# Substitutions in a minibinder against a tail assembly chaperone

The surface covered by this 74-residue minibinder lay on a tail assembly chaperone from Actinomycetes. It comprised a patch of leucine, valine and methionine side chains, an adjoining loop bearing lysine and arginine, and a largely charged flank.

Target sequence: MALLSKDQITAADDRKWEDVPVPEWGGTVRLLGMSGTERNAYQSSLVVLGHDGKPQRMNMADQLAKLVAKCLVGEDYERLFTDKEVKALGAKNGAVLERLGKIAQRLSGLRKEDMEDAEGKSEPTPSDASTTG

Starting binder: SISVAEAIYLQLDDPEISKYLTEELKRQMRETADDSSLSDQEKAIKTTKLVSRKVDNPIVILYIAIAFKKVLAQ

Here is the predicted structure of the unmutated complex.
């Protein structure tokens, strides 16, 4: 088995994306999963501790809009909303943002099993059935 | 710095989080926070599992998990 070269890794298109109908907005949008760097930055921004060590209170509209803005791209795969425009996106229909946020999270690998990585070794490794193909 | 139990109670008192939690889940979260047999790390792990099973909102789950990671880091 040959290992990938640096050039092969760099050239590989490994970002997941999906076109999503949004009838509430009259069309279809494209969501692109976050890169590793973008995901780390997003997670770091999600919870800010105050001087007293307490997490700042949740602002769901803001957090959904941040997630969607990181992932919402045009045909050229460039972001449609910048970090400065998150507030404007947050003014849109909350149910739509929640639906798009779920897809963005899936495409970005931000599911509940990712949170379980914090416990390190809670489950025995199951047999590797996924590689039987 | 605060404990994970204090973080759990802050989440229960935050309307933007608690509106996604059923009364049964809130009860389980309080029981976990109050369980003196659990370490802070065990409370964080147990609460995150409870929330991820019952809450469908991706941001609520992530916020709760990241809040615990940051509290545990200090």
């Amino acid at each position: 088995m040959a290992l990938l070269s640096k050039d092969q890794i760099t050239a590989a298109d490994d970002r997941k994306w999906e076109d999503v109908p949004v009838p509430e907005w009259g069309g279809t949008v494209r969501l692109l999963g976050m890169s590793g760097t973008e995901r780390n930055a997003y997670q770091s921004s999600l919870v800010v501790l105050g001087h007293d060590g307490k997490p700042q209170r949740m602002n769901m509209a803001d957090q959904l809009a941040k997630l969607v803005a990181k992932c919402l791209v045009g045909e050229d795969y460039e972001r449609l909303f910048t970090d400065k425009e998150v507030k404007a996106l947050g003014a849109k229909n909350g149910a739509v943002l929640e639906r798009l946020g779920k897809i963005a999270q899936r495409l970005s690998g931000l599911r509940k099993e990712d949170m379980e990585d914090a416990e390190g070794k809670s489950e025995p490794t199951p047999s590797d059935a996924s590689t039987t193909g | 710095s605060i404990s994970v139990a204090e973080a759990i109670y802050l989440q229960l008192d935050d309307p933007e989080i608690s509106k996604y939690l059923t009364e049964e889940l809130k009860r389980q979260m309080r029981e976990t926070a109050d369980d003196s047999s659990l370490s802070d790390q065990e409370k964080a792990i147990k609460t995150t599992k409870l929330v991820s099973r019952k809450v469908d909102n991706p941001i609520v789950i992530l916020y709760i998990a990241i809040a615990f990671k940051k509290v545990l880091a200090q």

The binder's fifth helix crossed target Leu46, Val47, Met58 and Met60. Its N-terminal region met the target loop from Gly53 to Met58, and its fourth helix reached target Lys112.

All structures and outcomes were computed, and none was confirmed by experiment. Each mutant was made from, and compared with, the best binder so far, called the reference.

## Asp14 to Gly

Changing binder Asp14 to Gly greatly reduced predicted binding. The aspartate, in the loop after the first helix, had rested against target Arg57 and hydrogen-bonded to the Met58 backbone. Glycine kept no steady contact and the binder shifted, suggesting that the side chain had helped to position it.

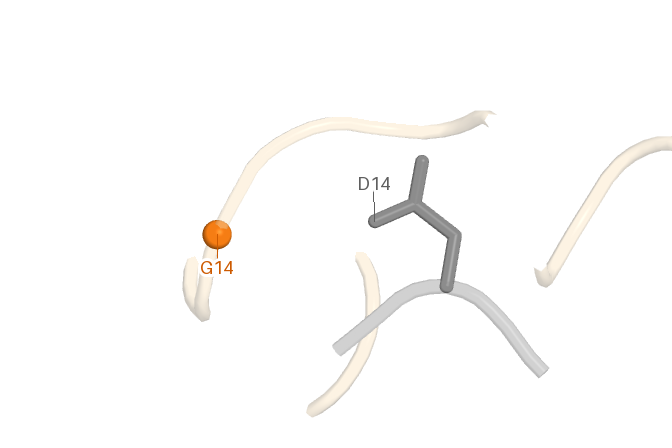
Asp14 to Gly, with the old binder overlaid on the new pose, the old side chain gray and the new residue orange; target residues, otherwise blue, are too distant to appear. Throughout, dashed lines are the polar contacts of just the one model drawn; only those that persist from model to model count as bonds in the text.

## Asp14 to Met

The mutant carrying Asp14 to Met underperformed in silico. Methionine touched target Pro55 instead, while binder Glu16 took over the Met58 backbone bond and formed a salt bridge with target Arg57. This compensation may explain why the loss was smaller than with glycine.

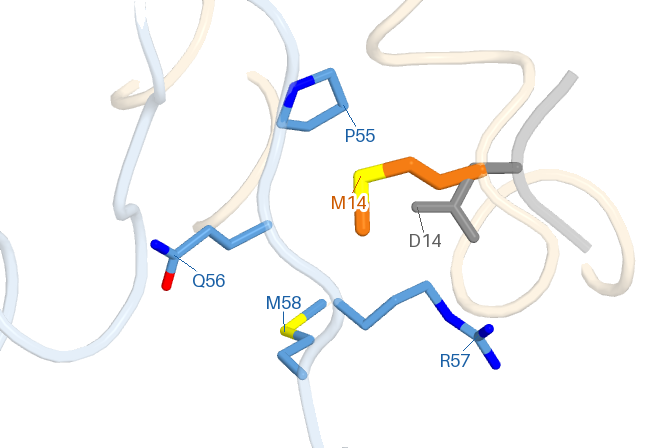
Asp14 to Met beside target Pro55 through Met58, with the old binder overlaid on the new pose.

## Tyr63 to Phe

Predicted binding improved with Tyr63 to Phe, in the fifth helix, and this mutant became the reference. The ring stayed against target Leu46, Val47 and Met58 but lost its hydrogen bond to the Gln56 backbone. Elsewhere, binder Val55 gained a backbone hydrogen bond to target Lys112. The ring apparently mattered more than its hydroxyl.

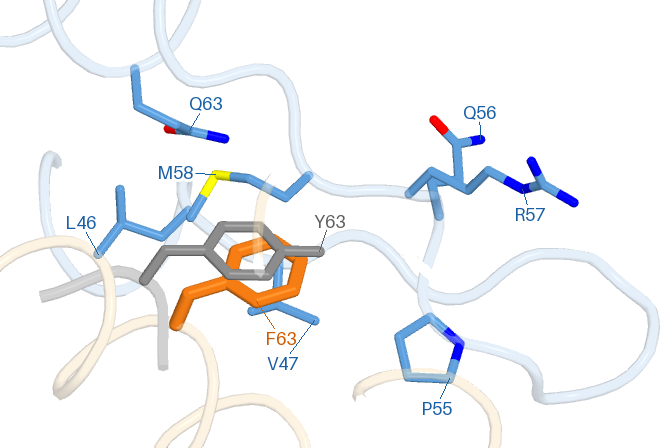
Tyr63 to Phe among target Leu46, Val47, Gln56 and Met58.

## Leu62 to Phe

With Leu62 to Phe, the design was expected to be a much weaker binder. This fifth-helix leucine had fitted against target Gln43, Leu46 and Met115. Phenylalanine met Leu46 and Leu110 in a shifted pose, and binder Asp14 lost its hydrogen bond. The rigid ring was probably too bulky for the site.

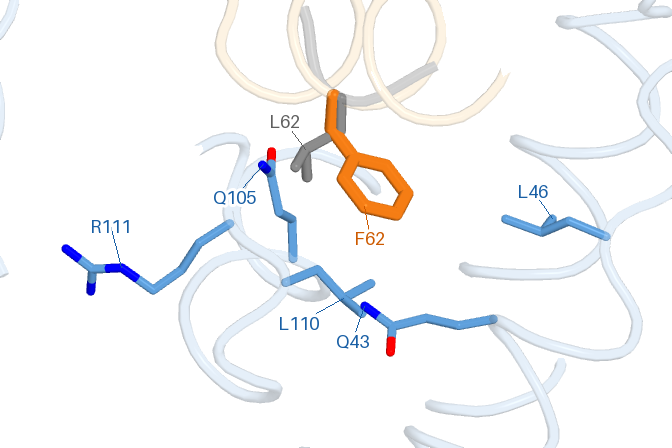
Leu62 to Phe near target Gln43, Leu46 and Leu110, with the old binder overlaid on the new pose.

## Glu24 to Asp, Ile59 to Leu and Leu62 to Phe

Combining Glu24 to Asp, Ile59 to Leu and Leu62 to Phe sharply reduced predicted binding. As the binder moved, its residue 59 left target Met60, Gln63 and Leu64 for Glu98, Gly101, Lys102 and Gln105, and its Phe62 met target Tyr42 and Leu110. Position 24, in the third helix, had no steady contact in either form. Phe62, already harmful alone, was a plausible cause.

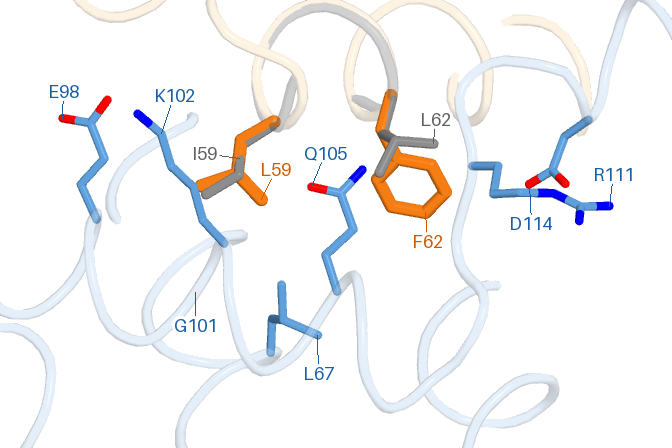
Ile59 to Leu and Leu62 to Phe near target Glu98, Lys102 and Gln105, with the old binder overlaid on the new pose.

## Val55 to Asp, Ile59 to Leu and Ala67 to Trp

The mutant with Val55 to Asp, Ile59 to Leu and Ala67 to Trp greatly underperformed in silico. Binder loop residue 55 lost its backbone bond to target Lys112 and only grazed Lys102, whereas Leu59 kept the isoleucine's partners. Trp67 retained target Val47 and Pro55 and added Leu49 and a hydrogen bond to the Gly53 backbone. However, the pose shifted and binder Asp14 lost its bond, so local gains may have come at the expense of overall fit.

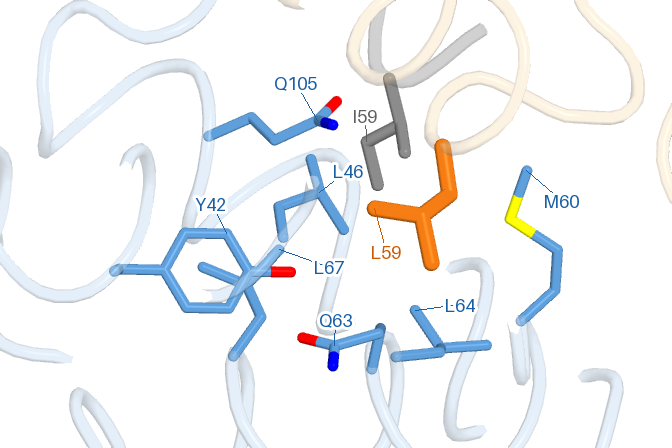
Ile59 to Leu beside target Met60, Gln63 and Leu64.

## Tyr20 to Leu, Pro58 to Val and Phe63 to Glu

Predicted binding fell steeply with Tyr20 to Leu, Pro58 to Val and Phe63 to Glu. In the reference, Tyr20 had touched target Met60, Pro58 had met target Gln105 and Arg111, and Phe63 had covered the hydrophobic patch. The mutant could not be placed reliably. Burying a carboxylate in that patch would probably be costly, although the three effects were not separated.

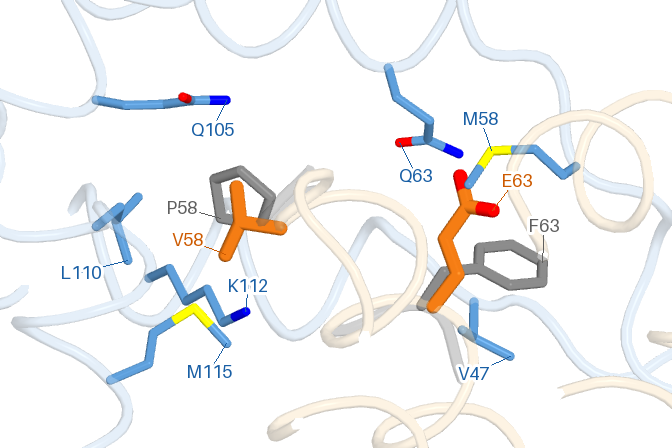
Pro58 to Val and Phe63 to Glu, superimposed on the earlier pose near target Val47, Met58 and Gln105.

## Ile17 to Val, Ile61 to Ala and Phe63 to Met

Together, Ile17 to Val, Ile61 to Ala and Phe63 to Met were expected to give a far weaker binder. Residue 17, in the second helix, lost its packing against target Met58, and residue 61 lost target Lys112 and Met115. Met63 kept target Leu46 but exchanged Val47 and Met58 for Arg57 and Met60. Shrinking three hydrophobic side chains at once may have allowed the accompanying shift in pose.

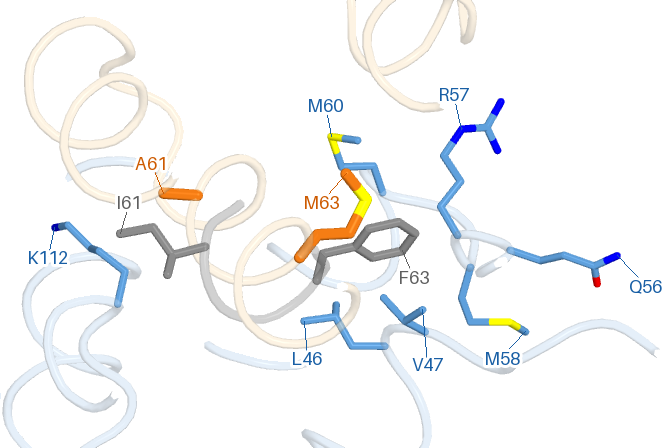
Phe63 to Met and Ile61 to Ala with target Leu46, Val47, Met58 and Lys112.

## Leu62 to Ala, Phe63 to Tyr and Ile66 to Glu

The combination of Leu62 to Ala, Phe63 to Tyr and Ile66 to Glu outperformed the reference in silico and replaced it. Ala62 only brushed target Leu46, but Tyr63 restored the hydrogen bond to the target's Gln56 backbone. Glu66, also in the fifth helix, kept target Gln43 and Val47 and added Ser44. Glutamate may suit this polar rim, since its methylene groups can pack while its charge stays solvated, but its contribution was not isolated.

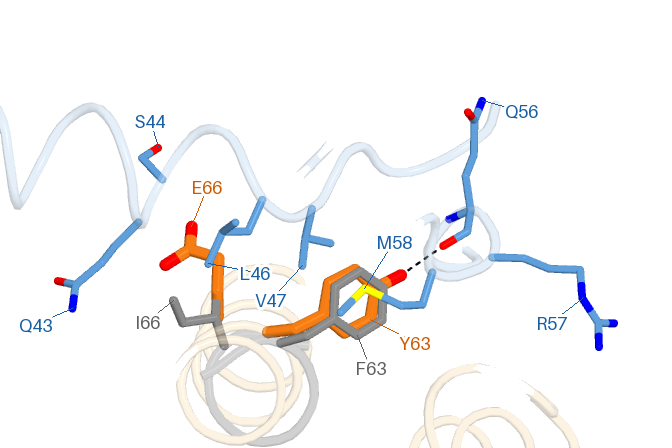
Phe63 to Tyr and Ile66 to Glu with target Gln43, Ser44, Val47 and Gln56.

## Glu16 to Gln

The substitution Glu16 to Gln, in the second helix, greatly reduced predicted binding. Glutamate had lain against target Met58, whereas glutamine only skimmed Met58 and Met60. Binder Tyr20 also lost target Met60, and binder Ile59 lost target Gln63. These changes did not fully explain so large an effect.

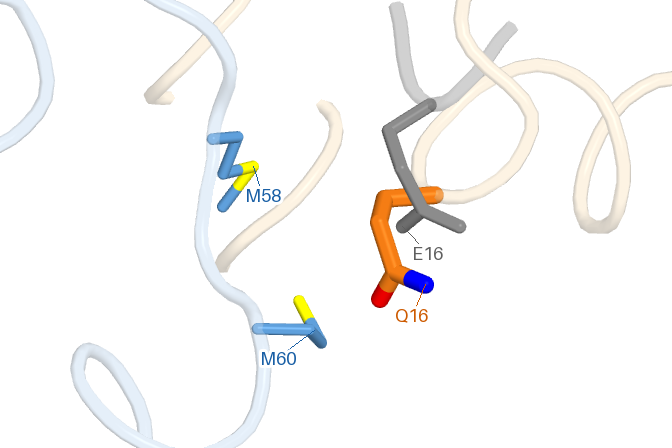
Glu16 to Gln beside target Met58 and Met60.

## Pro15 to Ile, Tyr63 to Phe and Val71 to Phe

A weaker binder was expected from Pro15 to Ile, Tyr63 to Phe and Val71 to Phe. Position 15 stayed in marginal contact with target Arg57, and Phe63 gave up the bond to target Gln56. Phe71 kept target Pro55 and reached Leu49, which binder Gln74 lost. Because Tyr63 to Phe had helped earlier, the other substitutions or the changed background were probably involved.

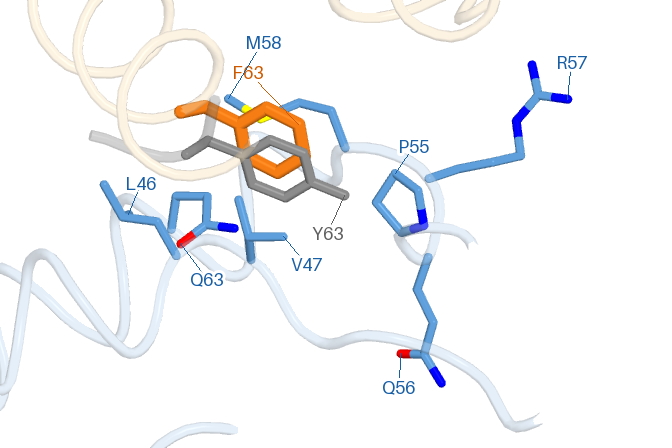
Tyr63 to Phe near target Leu46, Val47, Gln56 and Met58.

## Arg53 to His

Predicted binding was essentially unchanged by Arg53 to His, and the reference was retained. This fourth-helix position hydrogen-bonded to target Lys112 through its backbone, which either residue could supply.

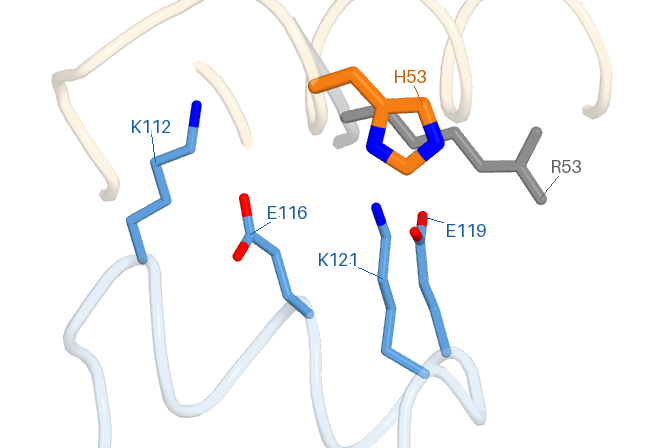
Arg53 to His near target Lys112, Glu116 and Glu119.

## Glu42 to Gln, Ser52 to Ile and Ala62 to Leu

With Glu42 to Gln, Ser52 to Ile and Ala62 to Leu, predicted binding improved, and the mutant became the reference. In the fourth helix, Ser52 had scarcely reached target Lys112 and Glu116; Ile52 lay against Met115 and Glu116 and bonded to Lys112 through its backbone. The restored Leu62 met target Gln43, Leu46, Leu110 and Met115, while position 42 had no steady contact before or after. Binder Lys49 also gained target Glu119. Fuller packing probably outweighed the loss of a salt bridge between binder Asp56 and target Lys112.

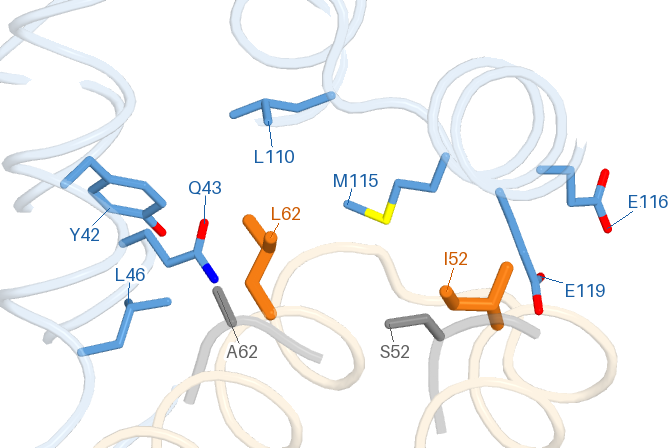
Ala62 to Leu and Ser52 to Ile with target Leu46, Leu110, Met115 and Glu116.

## Asp14 to Lys

The Asp14 to Lys mutant underperformed severely in silico. Its position on the target was too uncertain to assign contacts. Lysine cannot accept the hydrogen bond that aspartate took from the target's Met58 backbone, and its charge may have been repelled by neighbouring Arg57.

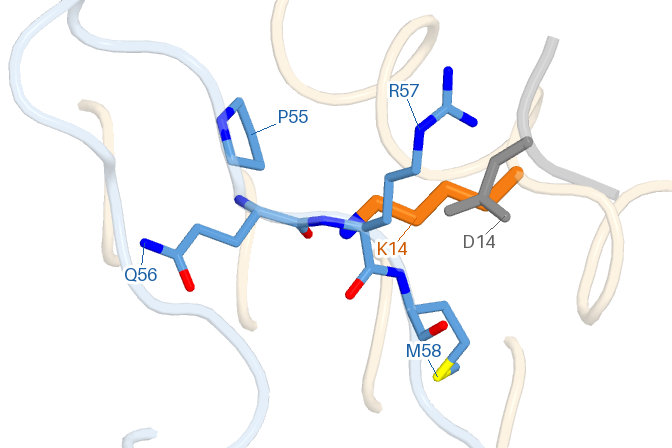
Asp14 to Lys, superimposed on the earlier pose beside target Pro55 through Met58.

## Asp13 to Ser, Pro58 to Val and Glu66 to Lys

Introducing Asp13 to Ser, Pro58 to Val and Glu66 to Lys reduced predicted binding. Residue 13, in the first helix, lost a faint contact with target Arg57. Val58 left target Gln105 and lay against Leu110, Arg111, Lys112 and Met115, while binder Leu62 lost Leu110. Lys66 kept the glutamate's partners. Either the repacking or the charge reversal could have contributed.

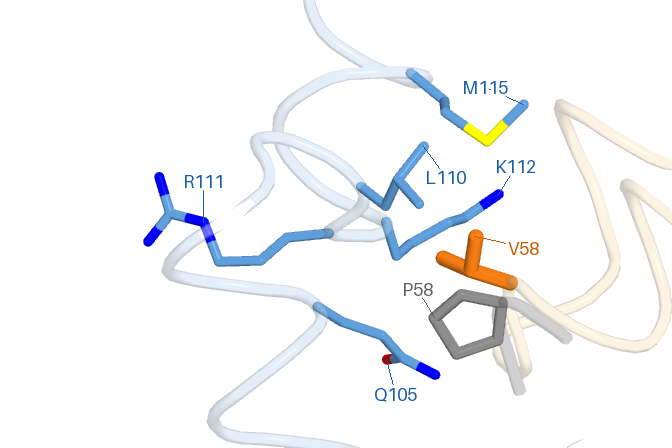
Pro58 to Val among target Gln105, Leu110, Arg111, Lys112 and Met115.

## Asp13 to Tyr, Ile45 to Leu and Arg53 to Glu

The mutant bearing Asp13 to Tyr, Ile45 to Leu and Arg53 to Glu roughly matched the reference in silico and was not carried forward. Neither Tyr13 nor Leu45 engaged the target steadily, and binder Ile52 lost target Met115. Glu53 preserved the bond to target Lys112 despite its reversed charge, as befits a backbone interaction.

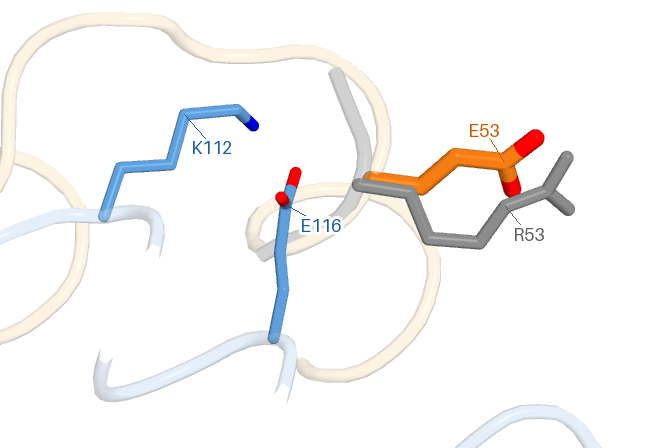
Arg53 to Glu beside target Lys112 and Glu116.

## Ile2 to Arg, Lys49 to Ile and Lys69 to Ser

A large reduction in predicted binding followed Ile2 to Arg, Lys49 to Ile and Lys69 to Ser. Near the N-terminus, Ile2 had rested on target Gly53 and Lys54; Lys49 had met target Glu119, and Lys69 had no steady partner. No dependable pose emerged. Placing arginine beside a target lysine, or removing lysine from beside a target glutamate, may have been unfavourable.

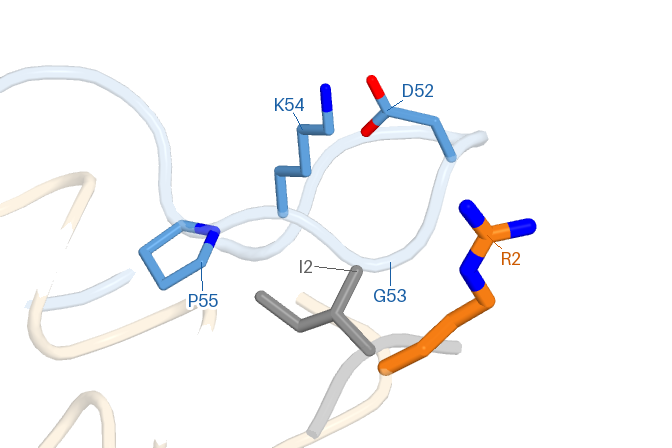
Ile2 to Arg, superimposed on the earlier pose near target Asp52 through Pro55.

## Ile52 to Thr

Changing Ile52 to Thr left predicted binding about the same, so isoleucine stayed. Threonine kept the backbone bond to target Lys112 and the contacts with Met115 and Glu116, and also reached Glu119. Both residues are β-branched, so shape may have mattered more than polarity.

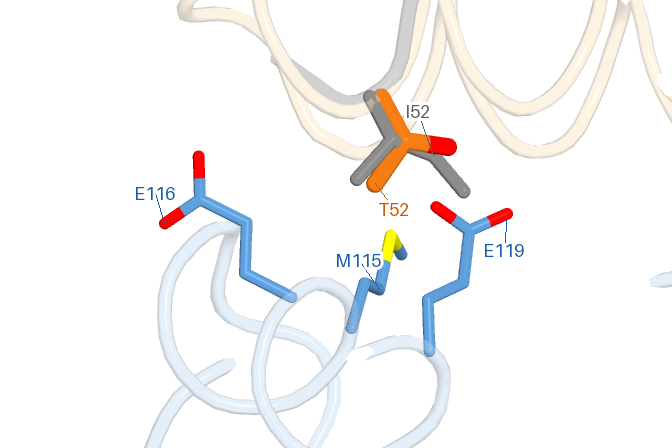
Ile52 to Thr beside target Met115, Glu116 and Glu119.

## The resulting design: Glu42 to Gln, Ser52 to Ile and Ile66 to Glu

The best design overall was the reference established by Glu42 to Gln, Ser52 to Ile and Ala62 to Leu. With Leu62 and Tyr63 both restored, it differed from the start only at Gln42, Ile52 and Glu66. Its interface was confidently modelled, and it was expected to be a far stronger binder than the starting design.

Final binder: SISVAEAIYLQLDDPEISKYLTEELKRQMRETADDSSLSDQQKAIKTTKLVIRKVDNPIVILYIAEAFKKVLAQ

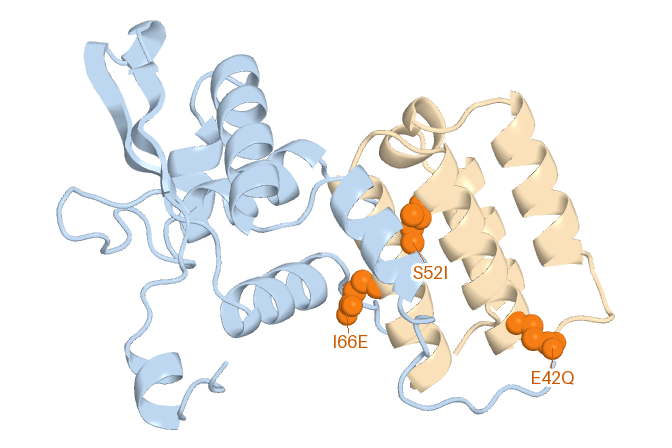
The final complex, with the target pale blue, the binder pale orange and the side chains that differ from the start as orange spheres.

## What the target wants from a binder

The predictions favoured an interface carried by the binder's fifth helix. Position 63 suited an aromatic ring, Tyr or Phe, over target Leu46, Val47 and Met58. Position 62 suited leucine, although alanine was tolerated in one combination. Binder Pro58, Ile59, Ile61 and Ala67 were retained, but their replacements had been tested only in groups.

Around this core, the predictions favoured binder Asp14 and Glu16 beside target Met58, each supported by single substitutions. Glu66 near target Ser44 and Ile52 near target Met115 arrived in favourable combinations, and Thr served about as well at 52. Binder position 53 acted through its backbone and accepted varied side chains.

The clearest changes to avoid, by prediction, were removing the acid at binder position 14 or 16 and placing phenylalanine at 62. Combinations that removed the ring at 63 also fared poorly, as did every mutant that shifted the binder's pose, even when it gained new contacts.